# Editing a minibinder against inosine-5'-monophosphate dehydrogenase

Target, inosine-5'-monophosphate dehydrogenase: MGIKSFIGRRAKPQKGSSEKIKVSDYMTRNLTTFKPDQSVLEVIEILLKKRISGGPVVNDKNELVGIISEGDCMKQLSDCRYHNHPMEDVKVELHMIKNVDTIDGEMNVLDAASKFLESKHRRFPIIENGKLVGQISQRDVLRAAMELKGQSW

Starting binder: MSRAAVKRKARRIYERAEALGGPDEWWFADPEQRAGAENIDRLLSEELEALVELMQAVAEEEEQEQ

The predicted pose of the binder on its target:
């Protein structure tokens, strides 16, 4: 039994680590991305082929500059027909969403979970040092919680 | 509250989401996959708050035990 004061105590996790489970530990790194000078027609073809509804737009330095969605693309198709504009001339950068809500890869998973509750987003692009490094989803948060180890949140 | 309780709850939610079929789906163009995402969104909106509260309670208890 050792010392009596320890009978009612469990071995505590090693708190000296202070390491927390980070978003970067569970994020998805292999993303489909688009370029600002890419045509919307090319984006639509990729979205249909990969069965996705959008993705991040990055520049040549891999910095996130926006998000383009299927809805944005469909809106541009309508505008091209109405105004008789060539489809090949419609560029992603003119019609992408530019004010993108993101998460830093060093954010802990509990804080990321809270951010999902507050924002109602299904996923976030992950930024480190100004560059796109991945994305995290609510399902990734669930996986982190299921795999909880000796770290803290 | 315990880490085991967090794990069990998270696993239950995850398995229910898998049973609804469909991956993490914010970027889907396929209508069938999109319908699956809507069902998963409903499940997650109902369960995620409770999970986060449990995680917070466990974290607070672990800090107090130090």
């Amino acid at each position: 039994m050792g010392i009596k004061s320890f009978i009612g105590r469990r071995a505590k996790p090693q708190k000296g680590s202070s390491e927390k489970i980070k978003v970067s530990d569970y994020m998805t790194r292999n993303l489909t991305t688009f370029k600002p000078d890419q045509s919307v027609l090319e984006v639509i073809e990729i979205l249909l082929k990969k069965r996705i509804s959008g993705g991040p737009v990055v520049n040549d330095k891999n910095e996130l500059v926006g998000i383009i969605s299927e809805g944005d693309c469909m809106k541009q198709l309508s505008d091209c027909r109405y105004h008789n504009h060539p489809m090949e001339d419609v560029k992603v950068e003119l019609h992408m969403i530019k004010n993108v809500d993101t998460i830093d890869g060093e954010m802990n998973v509990l804080d990321a979970a809270s951010k999902f509750l507050e924002s109602k987003h299904r996923r976030f692009p992950i930024i480190e040092n100004g560059k796109l490094v991945g994305q995290i989803s609510q399902r990734d948060v669930l996986r982190a919680a299921m795999e909880l180890k000796g770290q803290s949140w | 509250m315990s880490r085991a309780a967090v794990k069990r709850k998270a696993r239950r939610i995850y398995e229910r989401a898998e049973a609804l079929g469909g991956p993490d789906e914010w970027w889907f163009a396929d209508p069938e996959q999109r319908a699956g995402a809507e069902n998963i969104d409903r499940l997650l909106s109902e369960e995620l708050e409770a999970l986060v509260e449990l995680m917070q309670a466990v974290a607070e208890e672990e800090e107090q035990e130090q």

All structures and binding outcomes here are computed estimates that have not been tested experimentally.

## 1. F28Y+Q66R

In the computational model, does F28Y+Q66R tighten or loosen the complex? Neither; the modelled complex is about as tight as before, and the starting binder remains the working design.

The binder's loop residue F28 grazes target I52, S53 and E70, and with a hydroxyl added it grazes only E70. At the binder's tail, Q66 rests against target K15, whereas arginine finds no lasting partner. These contacts seem to contribute little.

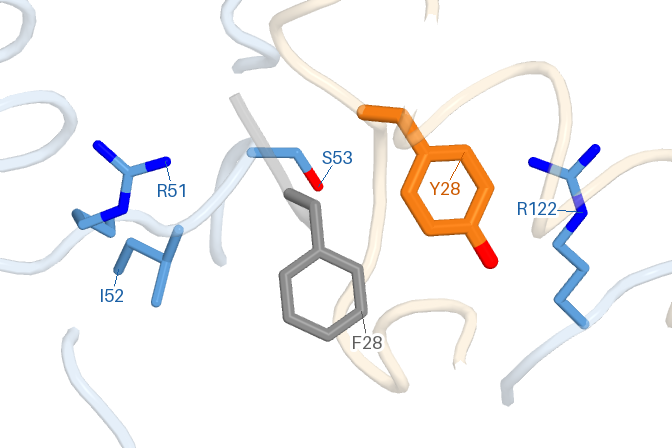
F28Y, with the old side chain in gray, the new one in orange and target R51, I52, S53 and R122 in blue. These views use one predicted model apiece and draw its polar contacts as dashes; the discussion ignores those that don't recur across predictions.

## 2. L48W+E49R

What does L48W+E49R do to predicted binding? It strengthens it greatly, and this variant becomes the working design.

In the binder's second helix, L48 lies against target L117 and Q138. Tryptophan keeps those partners, adds A113, F116, V141 and L142, and hydrogen bonds to the A113 backbone. Its broad ring and NH donor appear well suited to this mostly nonpolar patch. Binder position 49 meets target L117 before and after, while binder A10 eases away from target M146. The contacts point to tryptophan, although the pair alone cannot assign credit.

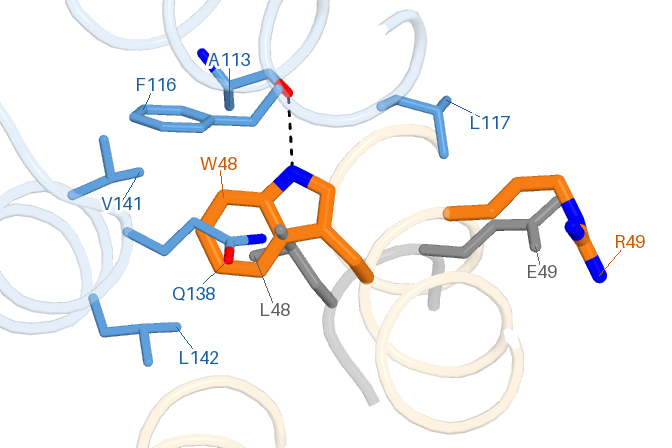
L48W+E49R beside target A113, F116, L117, Q138, V141 and L142.

## 3. A29S+W48L

Does A29S+W48L disrupt the binder's modelled association with the target? Yes, severely, so the working design keeps A29 and W48.

The binder's loop position 29 has no stable partner as alanine or serine. Leucine at 48 retreats to target L117 and Q138, giving up the hydrogen bond and the wider packing. The binder shifts, bringing its A10 against target M146 and its W27 against target I67. Since R49 is still present, the result supports W48 as the main source of the earlier gain.

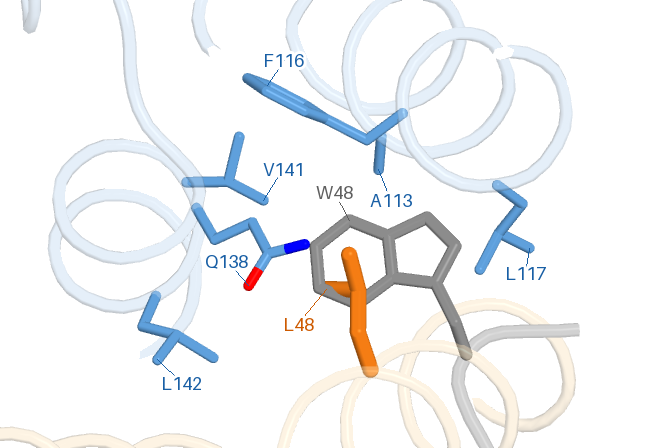
W48L beside target A113, F116, L117, Q138, V141 and L142.

## 4. K7R+Q33E

What is the expected binding outcome of K7R+Q33E? Probably unchanged binding, and neither edit is kept.

In the binder's first helix, K7 leans on target M146 and hydrogen bonds to the L148 backbone. Arginine, also long and positive, does the same and adds packing with L148. Binder position 33, in the second helix, only skims target G71, whether neutral or negative.

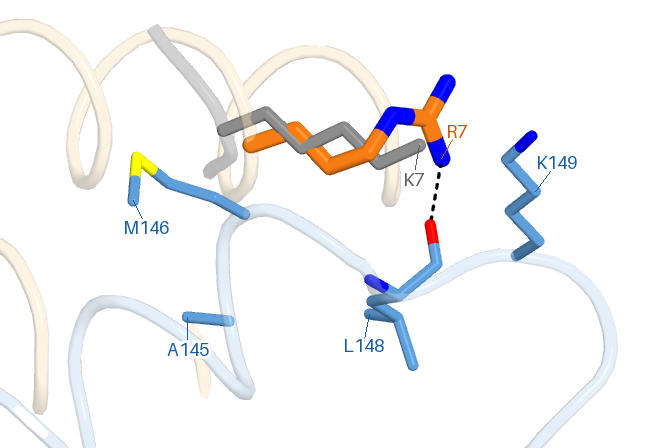
K7R near target A145, M146, L148 and K149.

## 5. A29K+V52I

What is the net effect of adding A29K+V52I to the working design? A net loss in predicted binding, so both edits are dropped.

Lysine at binder position 29 engages the target no more than alanine does. In the second helix, valine and isoleucine at 52 both sit against target A113. The extra carbon may fit less comfortably, but the contacts do not explain the loss.

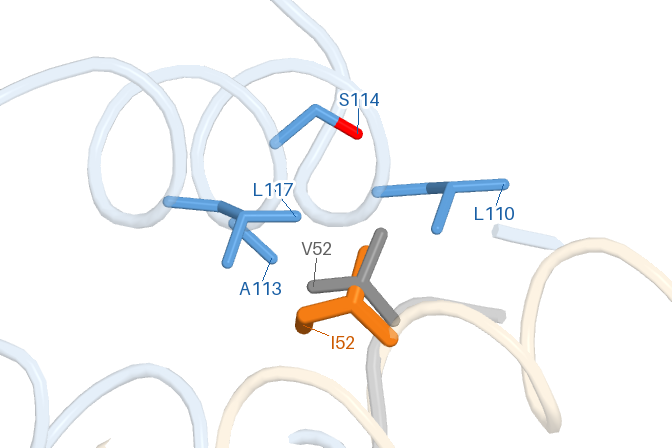
V52I facing target L110, A113, S114 and L117.

## 6. F28Y+Q33D

True or false: F28Y+Q33D would cost the binder some of its predicted binding. False; it is roughly retained, and the working design stays.

Binder F28 here brushes target G55, R123 and Q135, while tyrosine settles against H121. The shorter D33 loses a faint contact with target G71, and binder W27 gains target I67. The loop apparently can exchange these partners with little consequence.

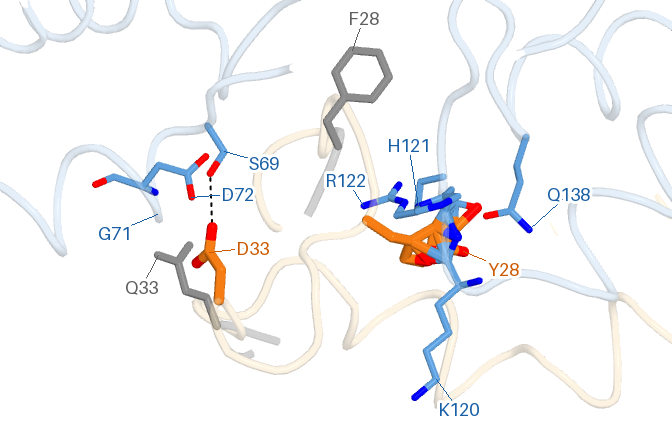
F28Y+Q33D with target G71, H121, R122 and their neighbors.

## 7. I13W+D41W

In the model, does I13W+D41W tighten or loosen the complex? It loosens it drastically, and the variant is discarded.

In the working design, first-helix I13 touches target L142, and second-helix D41 forms a salt bridge with target R122. The variant cannot be placed reliably, so its contacts are unknown. Tryptophan removes the charge at 41 and adds much bulk at both sites, and either edit could be responsible.

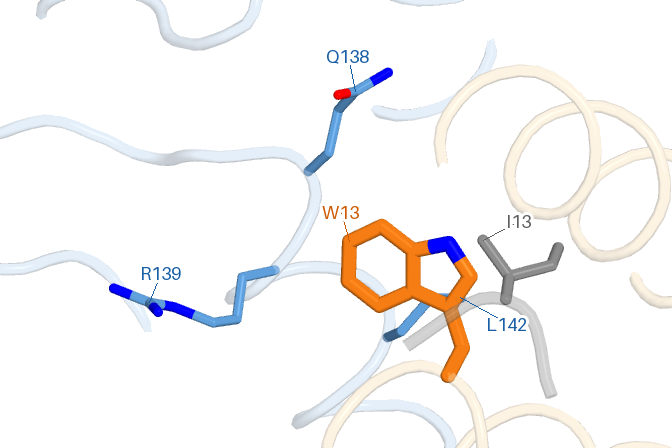
I13W near target Q138, R139 and L142.

## 8. E18G+W48F

What does E18G+W48F do to computed binding? It weakens it, and the working design stands.

Phenylalanine at binder position 48 still reaches target L117, Q138, V141 and L142, but loses F116 and A113 and has no ring NH for the hydrogen bond. Glycine at 18 removes the salt bridge to target R139 and may destabilize the first helix. Elsewhere, binder D24 gains a backbone hydrogen bond to target R123, and binder Q56 leaves target L110. Both edits remove interactions, so both may contribute.

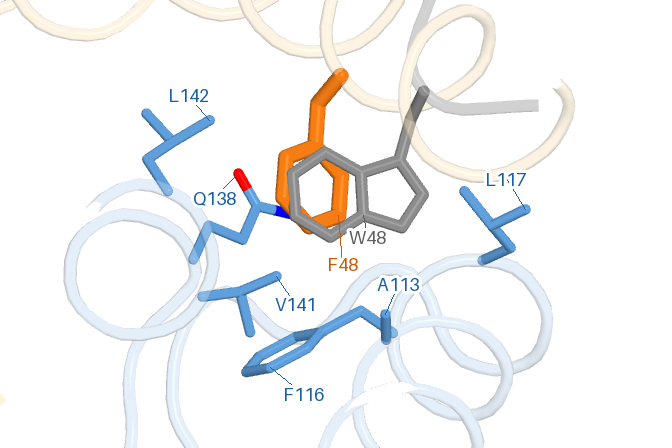
W48F beside target A113, F116, L117, Q138, V141 and L142.

## 9. A10I+Q56F

Does A10I+Q56F disrupt the predicted association? Yes, profoundly, and neither edit carries forward.

The binder's small first-helix A10 lies just within reach of target L142, A145 and M146, and second-helix Q56 rests on target L110. Larger nonpolar groups might seem to suit these surroundings, yet the variant has no dependable bound arrangement. Crowding is plausible, but cannot be traced to either site.

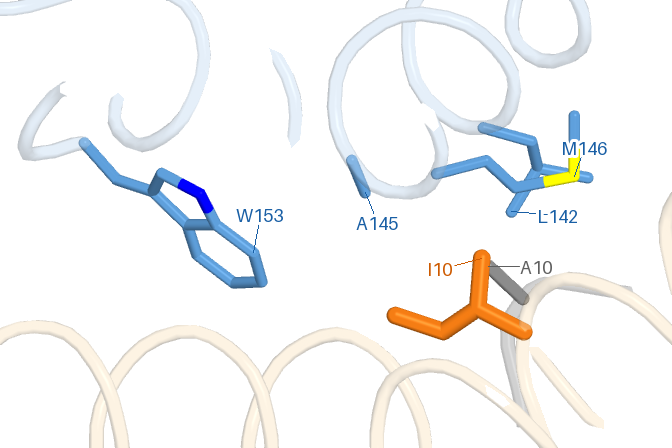
A10I among target L142, A145, M146 and W153.

## 10. R11S+D41S

What binding outcome is expected from R11S+D41S? Probably little change, and the working design is retained.

Serine at 11, in the binder's first helix, still touches target M146 as arginine does. Serine at 41 trades the salt bridge with target R122 for a glancing contact, and the binder shifts. That bridge thus looks dispensable, suggesting that variant 7 suffers more from bulk than from lost charge.

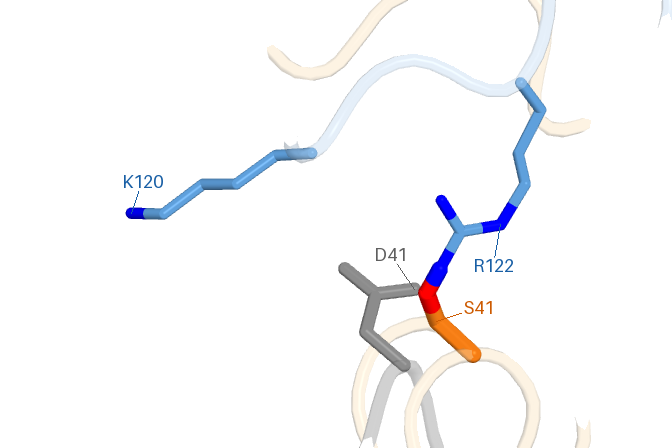
D41S near target K120 and R122.

## 11. L44E+R49Q

What is the net effect when the working design takes on L44E+R49Q? A large net loss in predicted binding, so the pair is set aside.

Both sites are in the binder's second helix, where L44 skims target R122 and R49 lies along target L117. The model finds no convincing placement for the variant. Glutamate could in principle pair with R122, but a charge replacing leucine may upset nonpolar packing nearby. A cost from R49Q cannot be excluded.

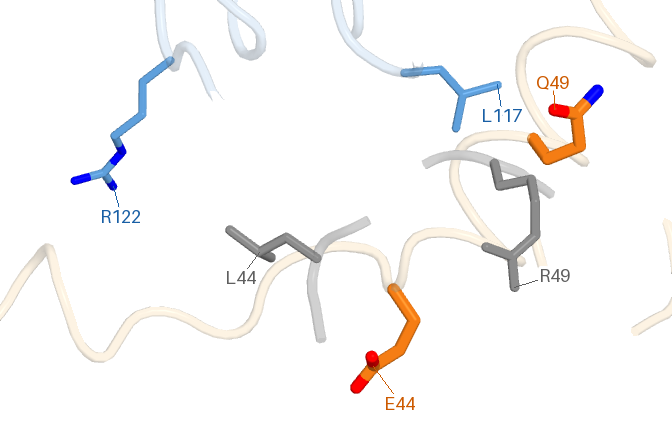
L44E+R49Q with target L117 and R122.

## 12. R11F+L51A

True or false: R11F+L51A would cost the binder some binding. True; much of it is predicted to be lost, and the edits are dropped.

Beforehand, binder R11 lies against target M146, and second-helix L51 lightly touches target L142. Afterward, the bound position is too uncertain to read. Position 11 tolerates serine in variant 10, so losing arginine is an unlikely cause. The rigid ring may fit poorly, or alanine at 51 may leave a gap in the binder's packing.

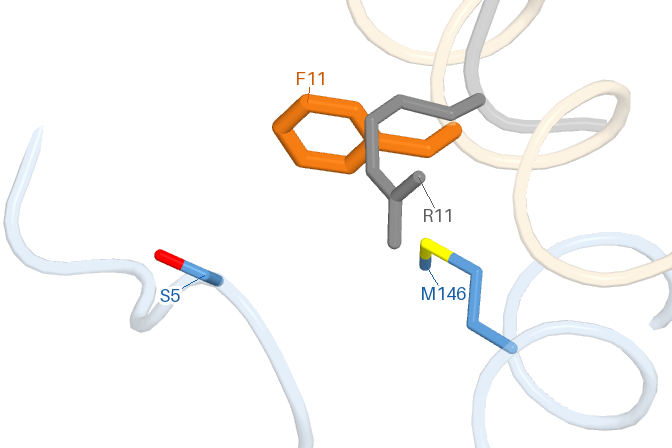
R11F near target S5 and M146.

## 13. K7F+E18M

Does K7F+E18M tighten or loosen the modelled complex? It loosens it, leaving the working design in place.

Binder F7 keeps target M146 but lacks lysine's hydrogen bond to the L148 backbone. Neutral M18 only grazes target R139, where glutamate forms a salt bridge. New contacts from binder R3 to target G150 and binder D24 to target R139 evidently do not compensate. Both variants that replace E18 fare worse, though each carries another edit.

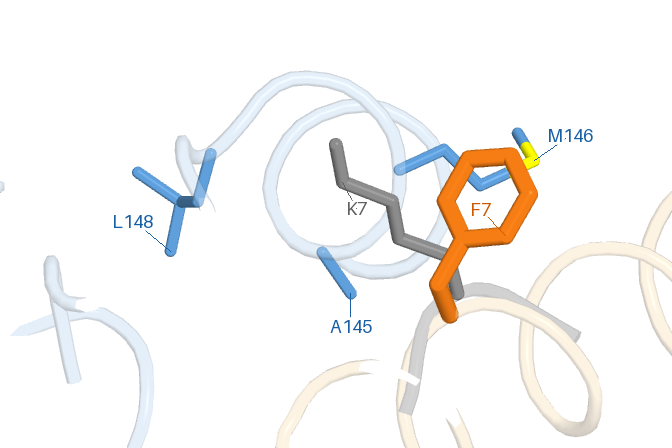
K7F beside target A145, M146 and L148.

## 14. G22A+Q33R

What does G22A+Q33R do to binding? Nothing notable; predicted binding holds steady, and the edits are not adopted.

The binder's loop position 22 has no persistent partner as glycine or alanine. Position 33 swaps a faint contact with target G71 for one with S53. Binder D24 again gains a salt bridge to target R139, without a clear overall benefit.

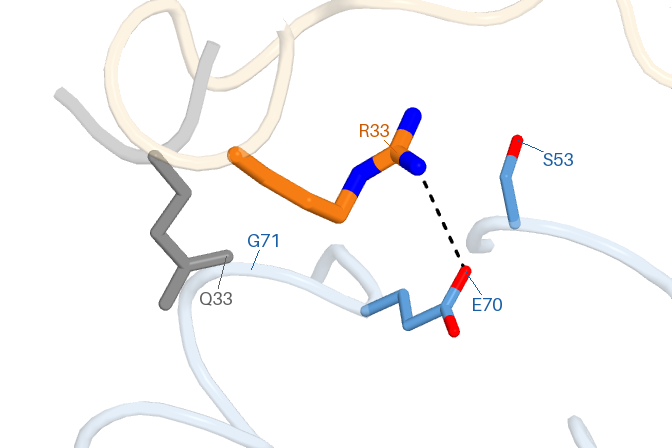
Q33R near target S53, E70 and G71, with the old binder laid onto the new pose.

## 15. W26P+W27G

Does W26P+W27G disrupt association with the target? No, predicted association is promoted, and this variant becomes the working design.

The binder's loop residues W26 and W27 lie against target R122 and R123, respectively, whereas proline and glycine merely brush S53 and E70. The binder repositions, however. Its G22 backbone hydrogen bonds to target R139, and its D24 makes a hydrogen bond to S137 and a salt bridge to R139, while its Q56 leaves target L110.

Proline and glycine both suit turns, so together they may let the loop bring its polar groups closer to this positively charged surface.

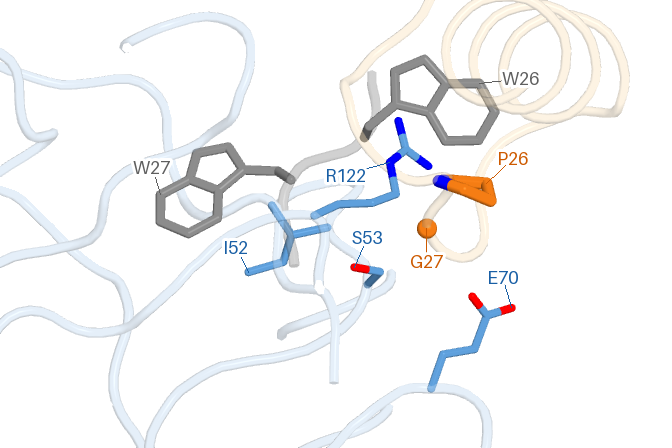
W26P+W27G near target I52, S53, E70 and R122, with the old binder laid onto the new pose.

## 16. A10I+Q33R

What is the expected binding outcome of A10I+Q33R? Probably greatly diminished binding, so neither edit is kept.

Binder A10 sits against target A145, and isoleucine adds L142, M146 and W153. Binder K7 also gains target W153, but binder M55 loses target A113. At 33, glutamine hydrogen bonds to target R51; arginine lies against R51 and bonds to its backbone, but brings like charges together.

Repulsion may contribute. Still, both variants containing A10I fare very poorly, suggesting that a branched side chain is too bulky there despite its added contacts.

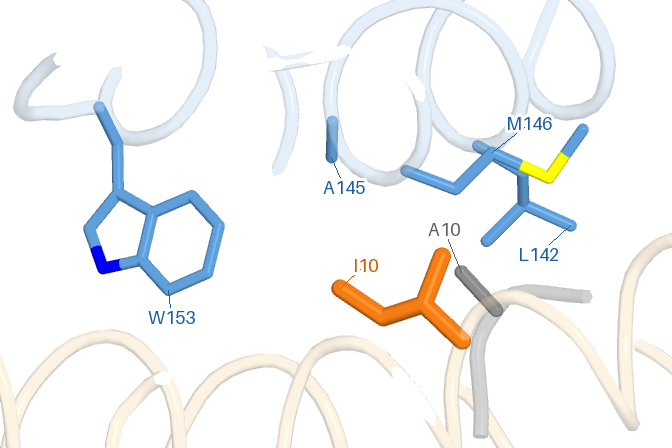
A10I among target L142, A145, M146 and W153.

## 17. G27E+A59Q

What is the net effect of altering the working design with G27E+A59Q? A net loss in computed binding, so G27 and A59 stay.

Binder E27 rests on target I52, replacing glycine's light contacts with S53 and E70. In the second helix, Q59 meets target L110 and W153 more fully than alanine does. Yet the binder shifts, and its D24 loses a salt bridge to target R123. The reshaped loop may benefit from glycine's flexibility, though the edits are not separated.

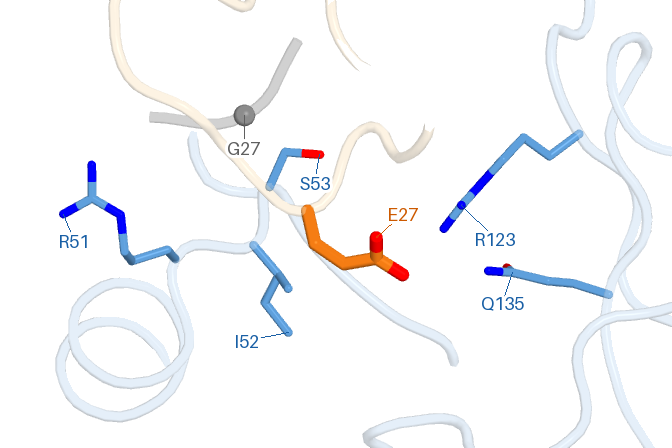
G27E near target R51, I52, S53 and R123, with the old binder laid onto the new pose.

## 18. A29L+Q33R

True or false: A29L+Q33R would cost the binder some binding. False; modelled binding is about the same, and the working design is unchanged.

Binder A29 grazes target R51, while leucine reaches the target's L48, E70 and M74 and makes a backbone hydrogen bond to E70. Meanwhile, binder position 33 exchanges its hydrogen bond with target R51 for a close approach of like charges, and binder D24 loses its bridge to target R123. Gains and losses may cancel. This tolerance of Q33R adds to the suspicion on A10I in variant 16.

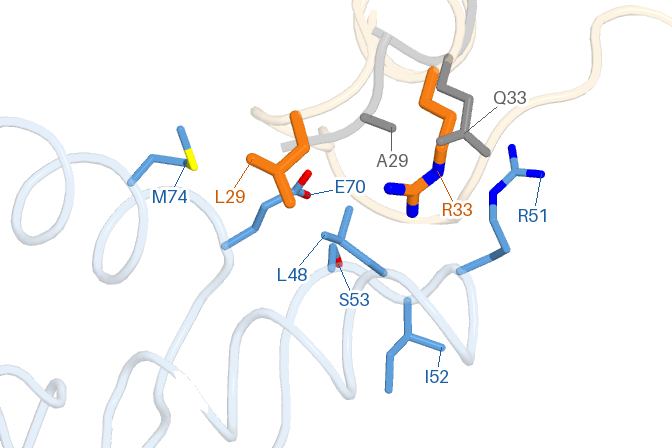
A29L+Q33R near target L48, R51, E70 and M74, with the old binder laid onto the new pose.

## 19. L51F+E63A

In the model, does L51F+E63A tighten or loosen the complex? It tightens it, and the variant becomes the working design.

Binder L51 hardly reaches target L142, whereas phenylalanine fits against both L142 and A145, plausibly filling nonpolar space near binder W48. Further along the second helix, position 63 has no steady partner either way. Binder R3 and E62 also gain contacts with target W153, and binder E25 with target R123. The ring offers the more direct explanation, but helix-favoring alanine may help indirectly.

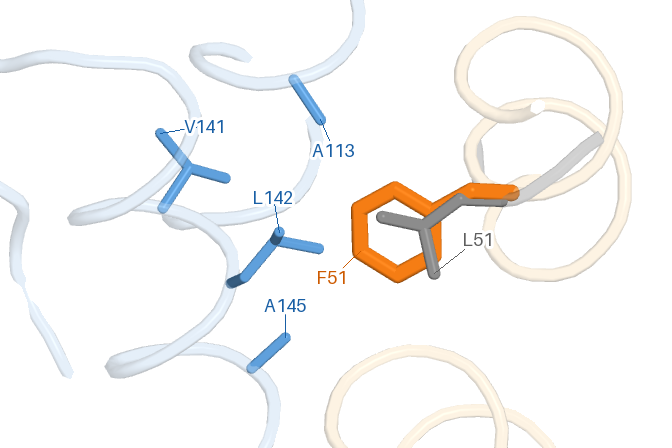
L51F beside target A113, V141, L142 and A145.

## What the target wants from a binder

The best design carries W26P+W27G+L48W+E49R+L51F+E63A. It has a confidently modelled interface and is predicted to bind far better than the starting binder.

Final sequence: MSRAAVKRKARRIYERAEALGGPDEPGFADPEQRAGAENIDRLLSEEWRAFVELMQAVAEEEAQEQ

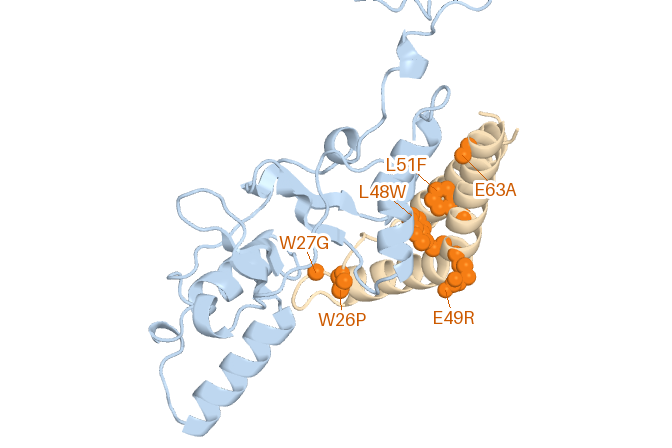
The whole final complex, with the target in pale blue, the binder in pale orange and side chains that differ from the start as orange spheres.

Above all, the predictions favor tryptophan at binder position 48, covering the target patch around F116, L117, V141 and L142 and hydrogen bonding to the A113 backbone. Variants with leucine or phenylalanine there do worse. Binder F51, V52 and M55 extend this nonpolar face.

In the binder's first helix, they favor a long hydrogen bond donor at 7 for the target's L148 backbone, a small residue at 10, and an acid at 18 for target R139. In the loop, they favor proline and glycine at 26 and 27, with binder D24, E25 and D30 pairing with target R139, R123 and R51, respectively.

The predictions argue against added bulk at binder position 10 and against the pairs I13W+D41W, L44E+R49Q and R11F+L51A, and less strongly against A29K+V52I and G27E+A59Q. Because the edits come in pairs, preferences at single positions remain inferences.